# Designing a minibinder against a mycobacterial FMN reductase-like protein

The surface our binder covers is a largely hydrophobic helix near the target's C-terminus, edged with charged residues and flanked by loops and a strand. The target is an NADPH-dependent FMN reductase-like domain-containing protein from Mycobacteriaceae, and the binder is a helical miniprotein of 67 residues.

Target sequence: MKVAIVCGNPKAGSRTLAAARALSSRLADDADITVIELSDFAAELFDWTSERVAAAKRQVLASDVAVVASPTFKASYTGMLKAFLDHFEAGELRGIFAVPFMTIGSDKHYLAAETQLRPVLVELGATVATESCCISMAQLADLDEVVYGWLERNSHGVRIFAVMTTVEKH

Starting binder: GVDNIKEDLRKYVKEGGVAYALKKFNEMLKAPGKYSKDEKKKIKADLFEVLLEHLEEVDELYKKLHN

Predicted structure:
Amino acid sequence: MKVAIVCGNPKAGSRTLAAARALSSRLADDADITVIELSDFAAELFDWTSERVAAAKRQVLASDVAVVASPTFKASYTGMLKAFLDHFEAGELRGIFAVPFMTIGSDKHYLAAETQLRPVLVELGATVATESCCISMAQLADLDEVVYGWLERNSHGVRIFAVMTTVEKH
Amino acid sequence: GVDNIKEDLRKYVKEGGVAYALKKFNEMLKAPGKYSKDEKKKIKADLFEVLLEHLEEVDELYKKLHN
């Protein structure tokens, strides 16, 4: 299973990325994770001819699962993540399973991933067969338990993709 | 054509279950020169939709494949 983590945190190596890795590593026993830190090429996100952006797009398009991760800024995902997502045409993520993933600083934003990020990923054509994953700063202390809880609640959706990728390999 | 693939996959599930539909899907992906890369992406997205209609059977198949 090829998993791309797209991390829209303004600083590399964020707690948001660490949480997304914890989820991604548990989607399958053989998960092959590629991390795309948008902050590494943030200055190029509004350059429609950027080769670094094009290469990042190709990594997403070559994946089986895209974990699209952001902290919560102004009740939503980051403008940097949106700038990257704008490089995809409507329908271009067809055949890719996406997990909308956000960290929140306040429980009042617990629906941010579901109401703000998920609709964009669906517009781009991704299949979102799970709840969005929303993790508070307080929950980061118990990340393994929180991730297991999310995987258990979403086992049917995760298992669809697992059976499809197992058959493709064989 | 790919326009009827979703209904074909539903028919396969009725004929032989999720496992049979997955077998047919794999044959479509491996068929040389029959489908473009974009058409294979559409077939994959259509299969996701069909499997969402049969979650209990997907879960049973997953358990057989992973113990």

Every structure here is modeled, and every verdict on binding is a prediction from those models, not a measurement. Edits always refer to the binder, and each trial builds on the best design so far.

## Trial 1: L51K, L55A, L65Y

True or false: the L51K, L55A, L65Y variant is predicted to outperform the starting design.

Result: False, it falls far short. L51 in binder helix 3 rests on target I160 and M164, while L55 in helix 4 meets target H156 and I160. L65 only grazes the target. The variant cannot be placed reliably, perhaps because lysine brings charge onto a greasy patch.

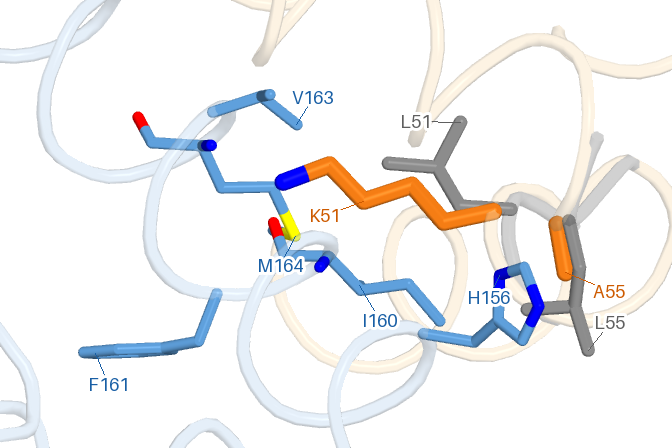
L51K and L55A, laid onto the earlier design's pose near target H156, I160 and M164, with old side chains gray, new ones orange and target residues blue. Throughout, dashed lines are the polar contacts of just the one model drawn; the description keeps to bonds found in a majority of the models.

## Trial 2: F25L, L29Q, D59F

Are F25L, L29Q and D59F predicted to harm or help the complex?

Result: Harmful, by a wide margin. In binder helix 2, F25 covers target M164 and E168, and L29 touches E168. Binder D59 forms a salt bridge with target R159, which phenylalanine cannot do. With no dependable pose for the variant, we cannot apportion the blame.

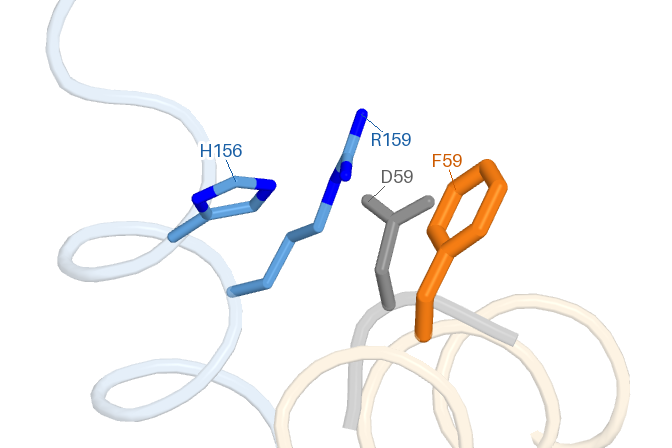
D59F beside target H156 and R159.

## Trial 3: K30S, D59Y

Consider K30S and D59Y. Do they raise, lower or preserve predicted binding?

Result: They lower it. Binder K30 hydrogen-bonds to the backbone of target H170, whereas the shorter serine makes no lasting contact. Y59 still leans on target R159, but without a salt bridge. Either lost polar interaction could explain the decline.

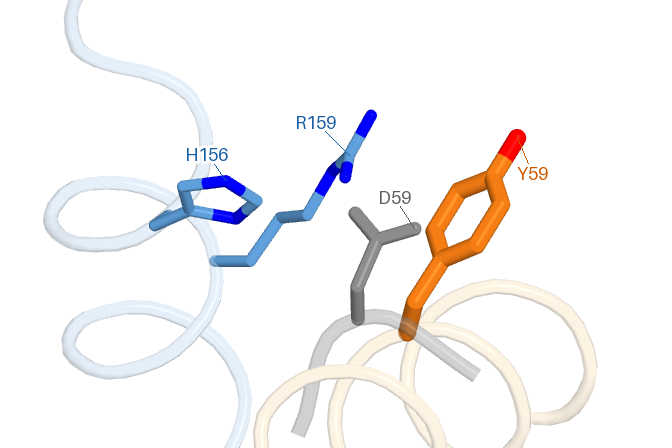
D59Y with target H156 and R159.

## Trial 4: K44N, Y62D

True or false: the K44N, Y62D variant would beat the best design so far in modeled binding.

Result: False, it trails badly. Binder K44 pairs with the target's acidic D64 and E168, and Y62 lies across target R159, A162 and V163. The edits remove a positive charge and a broad ring, which may be why no convincing complex emerges.

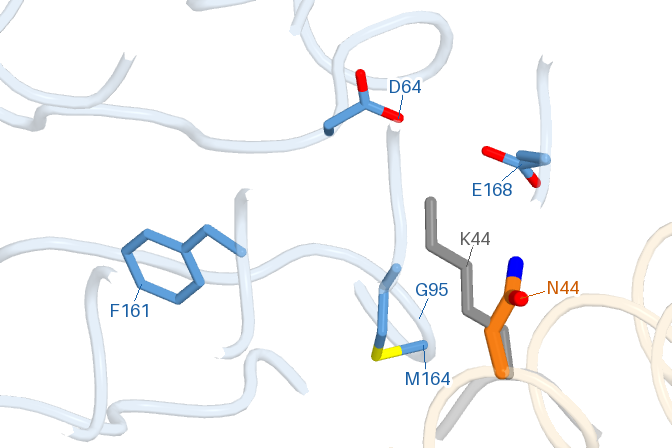
K44N near target D64, G95 and E168.

## Trial 5: L22W, K63Y

Should we expect L22W and K63Y to harm or help the complex?

Result: Harm it. Binder Y63 replaces a like-charge encounter with target R159 by a hydrogen bond, which sounds attractive. But L22 nestles against target V163, M164 and V167, while W22 meets V163 and T166. Binder F25 and L29 also lose target E168, and N26 loses V167, suggesting that the bulky ring displaces helix 2.

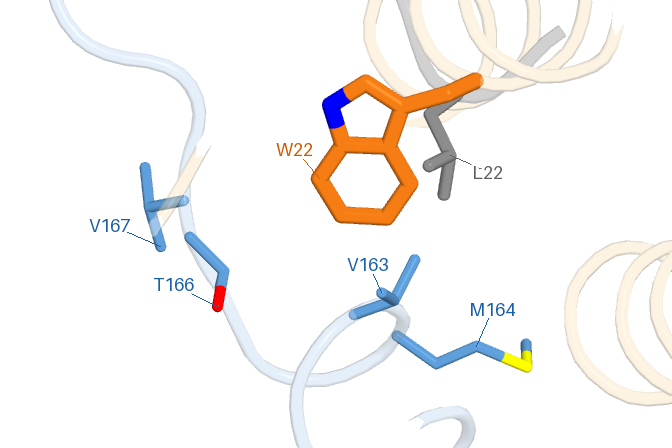
L22W among target V163, M164, T166 and V167.

## Trial 6: L51Y, Y62T, K63S

Consider L51Y, Y62T and K63S. What happens to predicted binding?

Result: It drops steeply, and the binder's position becomes uncertain. Tyrosine may crowd target I160 and M164, while threonine offers much less surface than binder Y62. Removing the charge of K63 near target R159 does not rescue the combination.

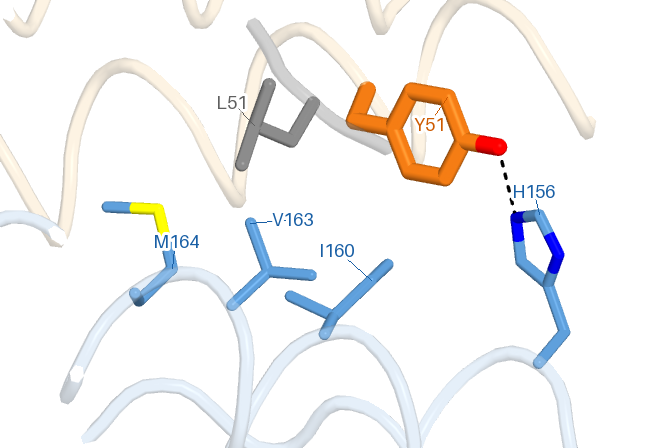
L51Y next to target I160, V163 and M164.

## Trial 7: K42M, F48E, Y62D

True or false: the K42M, F48E, Y62D variant is predicted to outperform the best design so far.

Result: False, it does far worse, with no trustworthy pose. Binder K42 touches target R94, and F48 sits among target F97, T127, I160, F161 and M164. Burying a carboxylate there would probably be costly, although Y62D is also a suspect, as in trial 4.

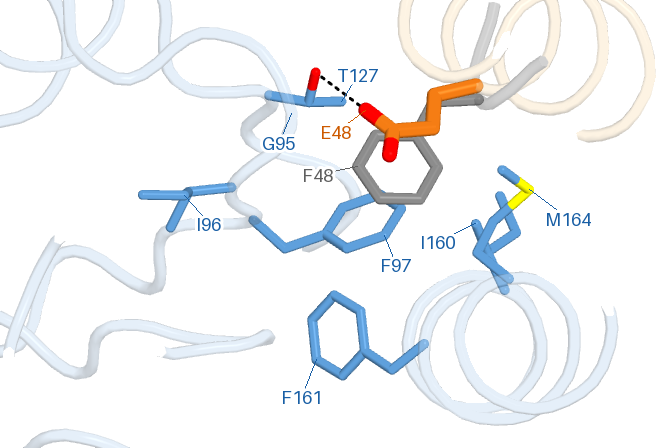
F48E amid target F97, T127, I160, F161 and M164.

## Trial 8: N26K, L29M, L55P

Are N26K, L29M and L55P harmful or helpful to the modeled complex?

Result: Helpful, and all three carry forward. Binder N26 touches target V167; the longer K26 keeps that contact and reaches H170, hydrogen-bonding to its backbone. M29 only brushes target E168, and P55 keeps H156 while giving up I160. The lysine's reach is a plausible source of the gain, though it is not tested alone.

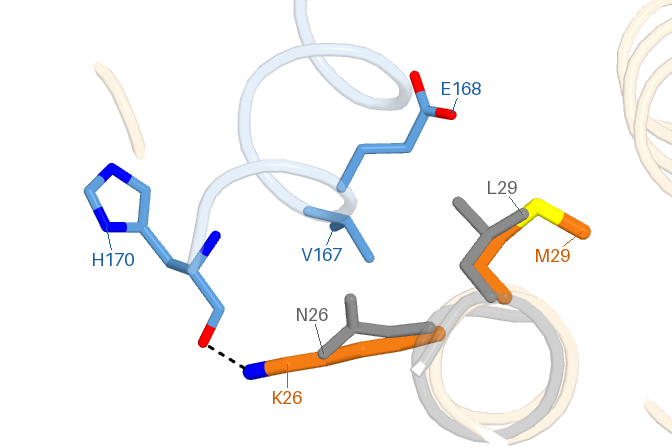
N26K and L29M beside target V167, E168 and H170.

## Trial 9: D59E, Y62F, L65K

Consider D59E, Y62F and L65K. Do they raise, lower or preserve computed binding?

Result: They lower it sharply. Binder E59 keeps the salt bridge to target R159, and F62 keeps the tyrosine's partners. K65 skims target V163, where leucine sits snugly. Farther off, binder K44 loses its bridge to target E168, and helix 2 loosens. These modest changes do not fully explain so large a fall.

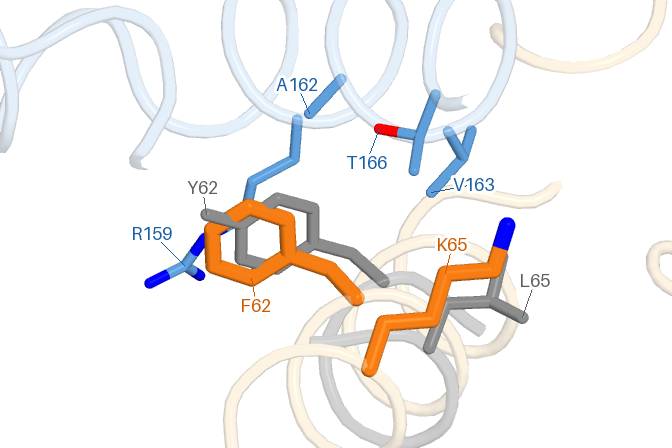
Y62F and L65K along target R159, A162, V163 and T166.

## Trial 10: F48L, L51Q

True or false: the F48L, L51Q variant would lead the best design so far in predicted binding.

Result: False, it underperforms. Binder L48 gains target G95 but loses F97. Q51 hydrogen-bonds to the backbone of target I160 but leaves M164, as does binder L22. The new bond apparently fails to repay the lost hydrophobic contact.

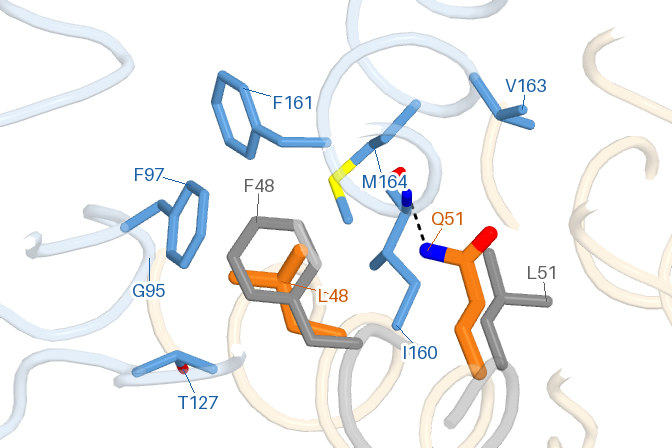
F48L and L51Q near target G95, F97, I160 and M164.

## Trial 11: L22M, K26P, K30M

Are L22M, K26P and K30M expected to harm or help?

Result: They harm the complex. Binder M22 keeps the leucine's partners, and position 30 goes from marginal contact to nothing steady. P26 retains target V167 but loses H170 and its hydrogen bond. That loss is a likely cause, and proline may also distort helix 2.

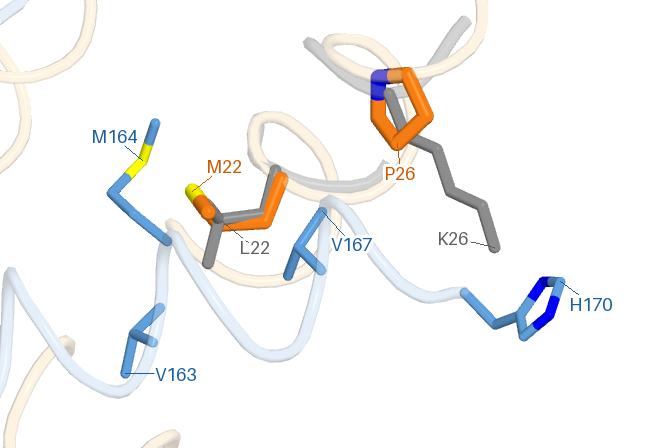
L22M and K26P with target V163, M164, V167 and H170.

## Trial 12: L47R, L52D

Consider L47R and L52D in helix 3. Which way does predicted binding move?

Result: Far down. Binder R47 keeps target M164 and adds a salt bridge to E168, while D52 trades hydrophobic contact with I160 for a hydrogen bond to H156. Meanwhile binder K44 loses its bridges to target D64 and E168. The arginine seems to compete with K44, so a new ion pair need not be a net gain.

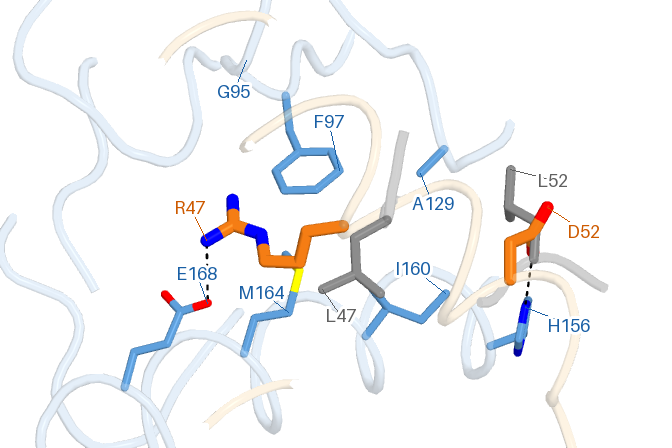
L47R and L52D near target H156, I160, M164 and E168.

## Trial 13: L22Q, M29R, D59H

True or false: the L22Q, M29R, D59H variant is modeled to outperform the best design so far.

Result: False, it lags far behind. Binder Q22 hydrogen-bonds to the backbone of target V163 but abandons M164. R29 forms no bridge with nearby target E168, and H59 reduces the R159 salt bridge to a hydrogen bond. Thinner hydrophobic cover and lost charge pairing probably both contribute.

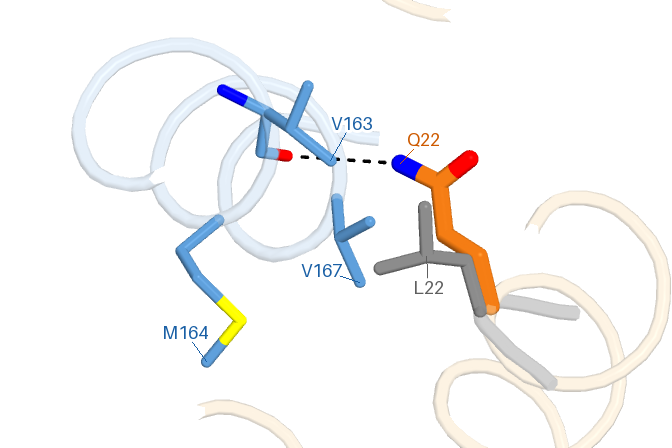
L22Q against target V163, M164 and V167.

## Trial 14: K41L, V58A, L61A

Do K41L, V58A and L61A harm or help the predicted complex?

Result: They harm it. Binder L41 settles against target G95, which the lysine only skirts, but K44 loses both G95 and its D64 bridge. A58 keeps target I160 but no longer reaches R159, and position 61 stays peripheral. Disturbing K44 or trimming V58 could account for the outcome.

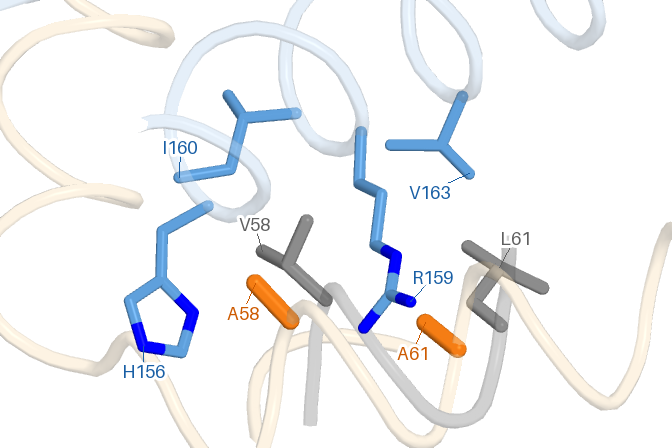
V58A and L61A facing target R159, I160 and V163.

## Trial 15: F48Q, L51A

Consider F48Q and L51A. Do they raise, lower or preserve predicted binding?

Result: They raise it greatly, and both carry forward. Binder Q48 gives up the ring's contact with target F161, keeps F97, T127 and M164, and hydrogen-bonds to T127 and the backbone of G95. Binder K44 now bonds to G95 too, though it loses D64. A51 leaves M164 and scarcely meets I160. This pocket has a polar rim that a neutral amide can satisfy, and the small alanine may let the binder settle toward it.

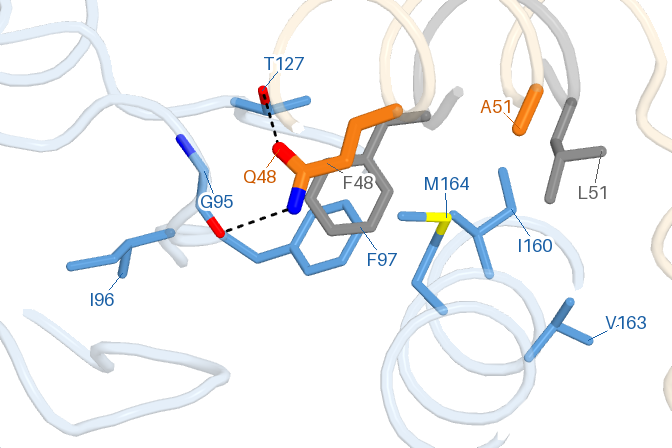
F48Q and L51A near target G95, F97, T127, I160 and M164.

## Trial 16: K41R, Q48F

True or false: the K41R, Q48F variant is predicted to surpass the best design so far.

Result: False, it is far weaker. Binder R41 reproduces the lysine's contacts with target E92 and R94, which points to position 48. Phenylalanine covers more hydrophobic surface, including target I160 and F161, but the glutamine's hydrogen bonds vanish, as does the bond from binder K44 to target G95. With A51 in place, those bonds seem to outweigh extra packing.

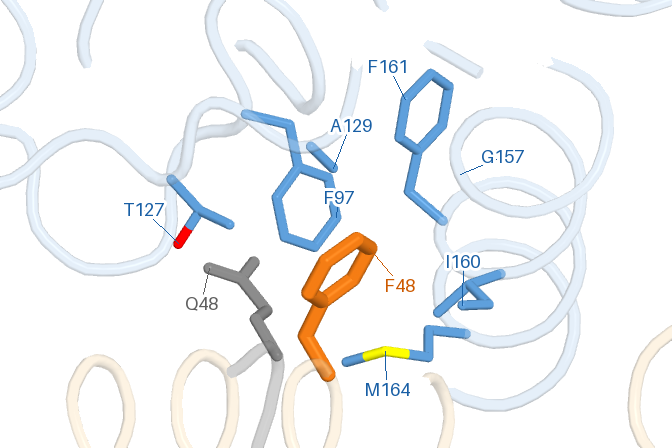
Q48F among target F97, T127, I160, F161 and M164.

## Trial 17: A45S, L47M, H66F

Are A45S, L47M and H66F harmful or helpful to the computed complex?

Result: Helpful, and all three are kept. Binder S45 and M47 retain their predecessors' contacts with target R94 and M164, respectively. F66 rests on target A162, which histidine hardly reaches, and binder F25 now covers M164, although L65 loses T166. Better cover of the hydrophobic helix is a reasonable explanation, but no edit is isolated.

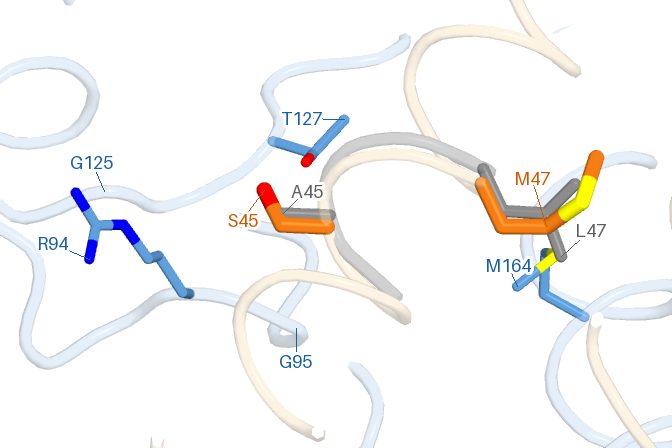
A45S and L47M beside target R94 and M164.

## Trial 18: F25P, M29L, Q48A

Consider F25P, M29L and Q48A. What becomes of predicted binding?

Result: It falls a long way. Binder P25 loses the ring's hold on target M164 and V167 and may bend helix 2, while position 29 remains marginal. A48 still touches target F97 and T127, but its side chain cannot hydrogen-bond, and binder K44 loses its bond to G95 again. Positions 25 and 48 could each explain the loss.

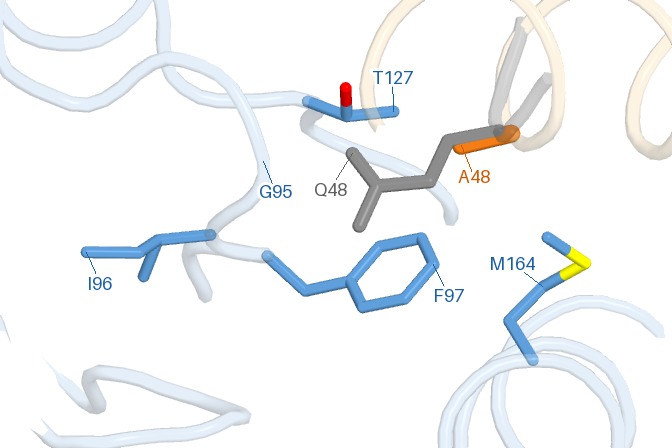
Q48A near target G95, F97 and T127.

## What this target wants from a binder

The best design overall comes from trial 17 and carries N26K, L29M, A45S, L47M, F48Q, L51A, L55P and H66F. Its modeled interface is confident, and it is predicted to bind far better than the start.

Final binder: GVDNIKEDLRKYVKEGGVAYALKKFKEMMKAPGKYSKDEKKKIKSDMQEVALEHPEEVDELYKKLFN

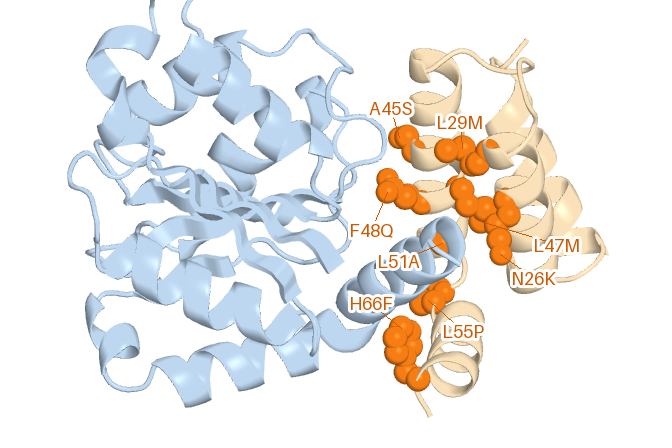
The whole final complex, with the target pale blue, the binder pale orange and side chains that differ from the start as orange spheres.

Along the target helix, the predictions favor hydrophobic cover. Binder L22, F25 and M47 cover target M164 and V167, L52 and V58 meet I160, and Y62, L65 and F66 lie over A162 and V163.

At the margins, they favor precisely placed polar groups. The strongest case is a neutral amide at binder position 48, bonding to target G95 and T127, accompanied by a small residue at 51. Lysine at 44 serves target G95 and E168, lysine at 26 reaches the H170 backbone, and aspartate at 59 pairs with R159.

The predictions disfavor variants with charge or bulk at binder position 51, tryptophan at 22, proline at 25 or 26, an acid at 48 or 52, a rival cation at 47, or replacements for D59 and Y62. Because edits always come in groups, these preferences are inferences about each position.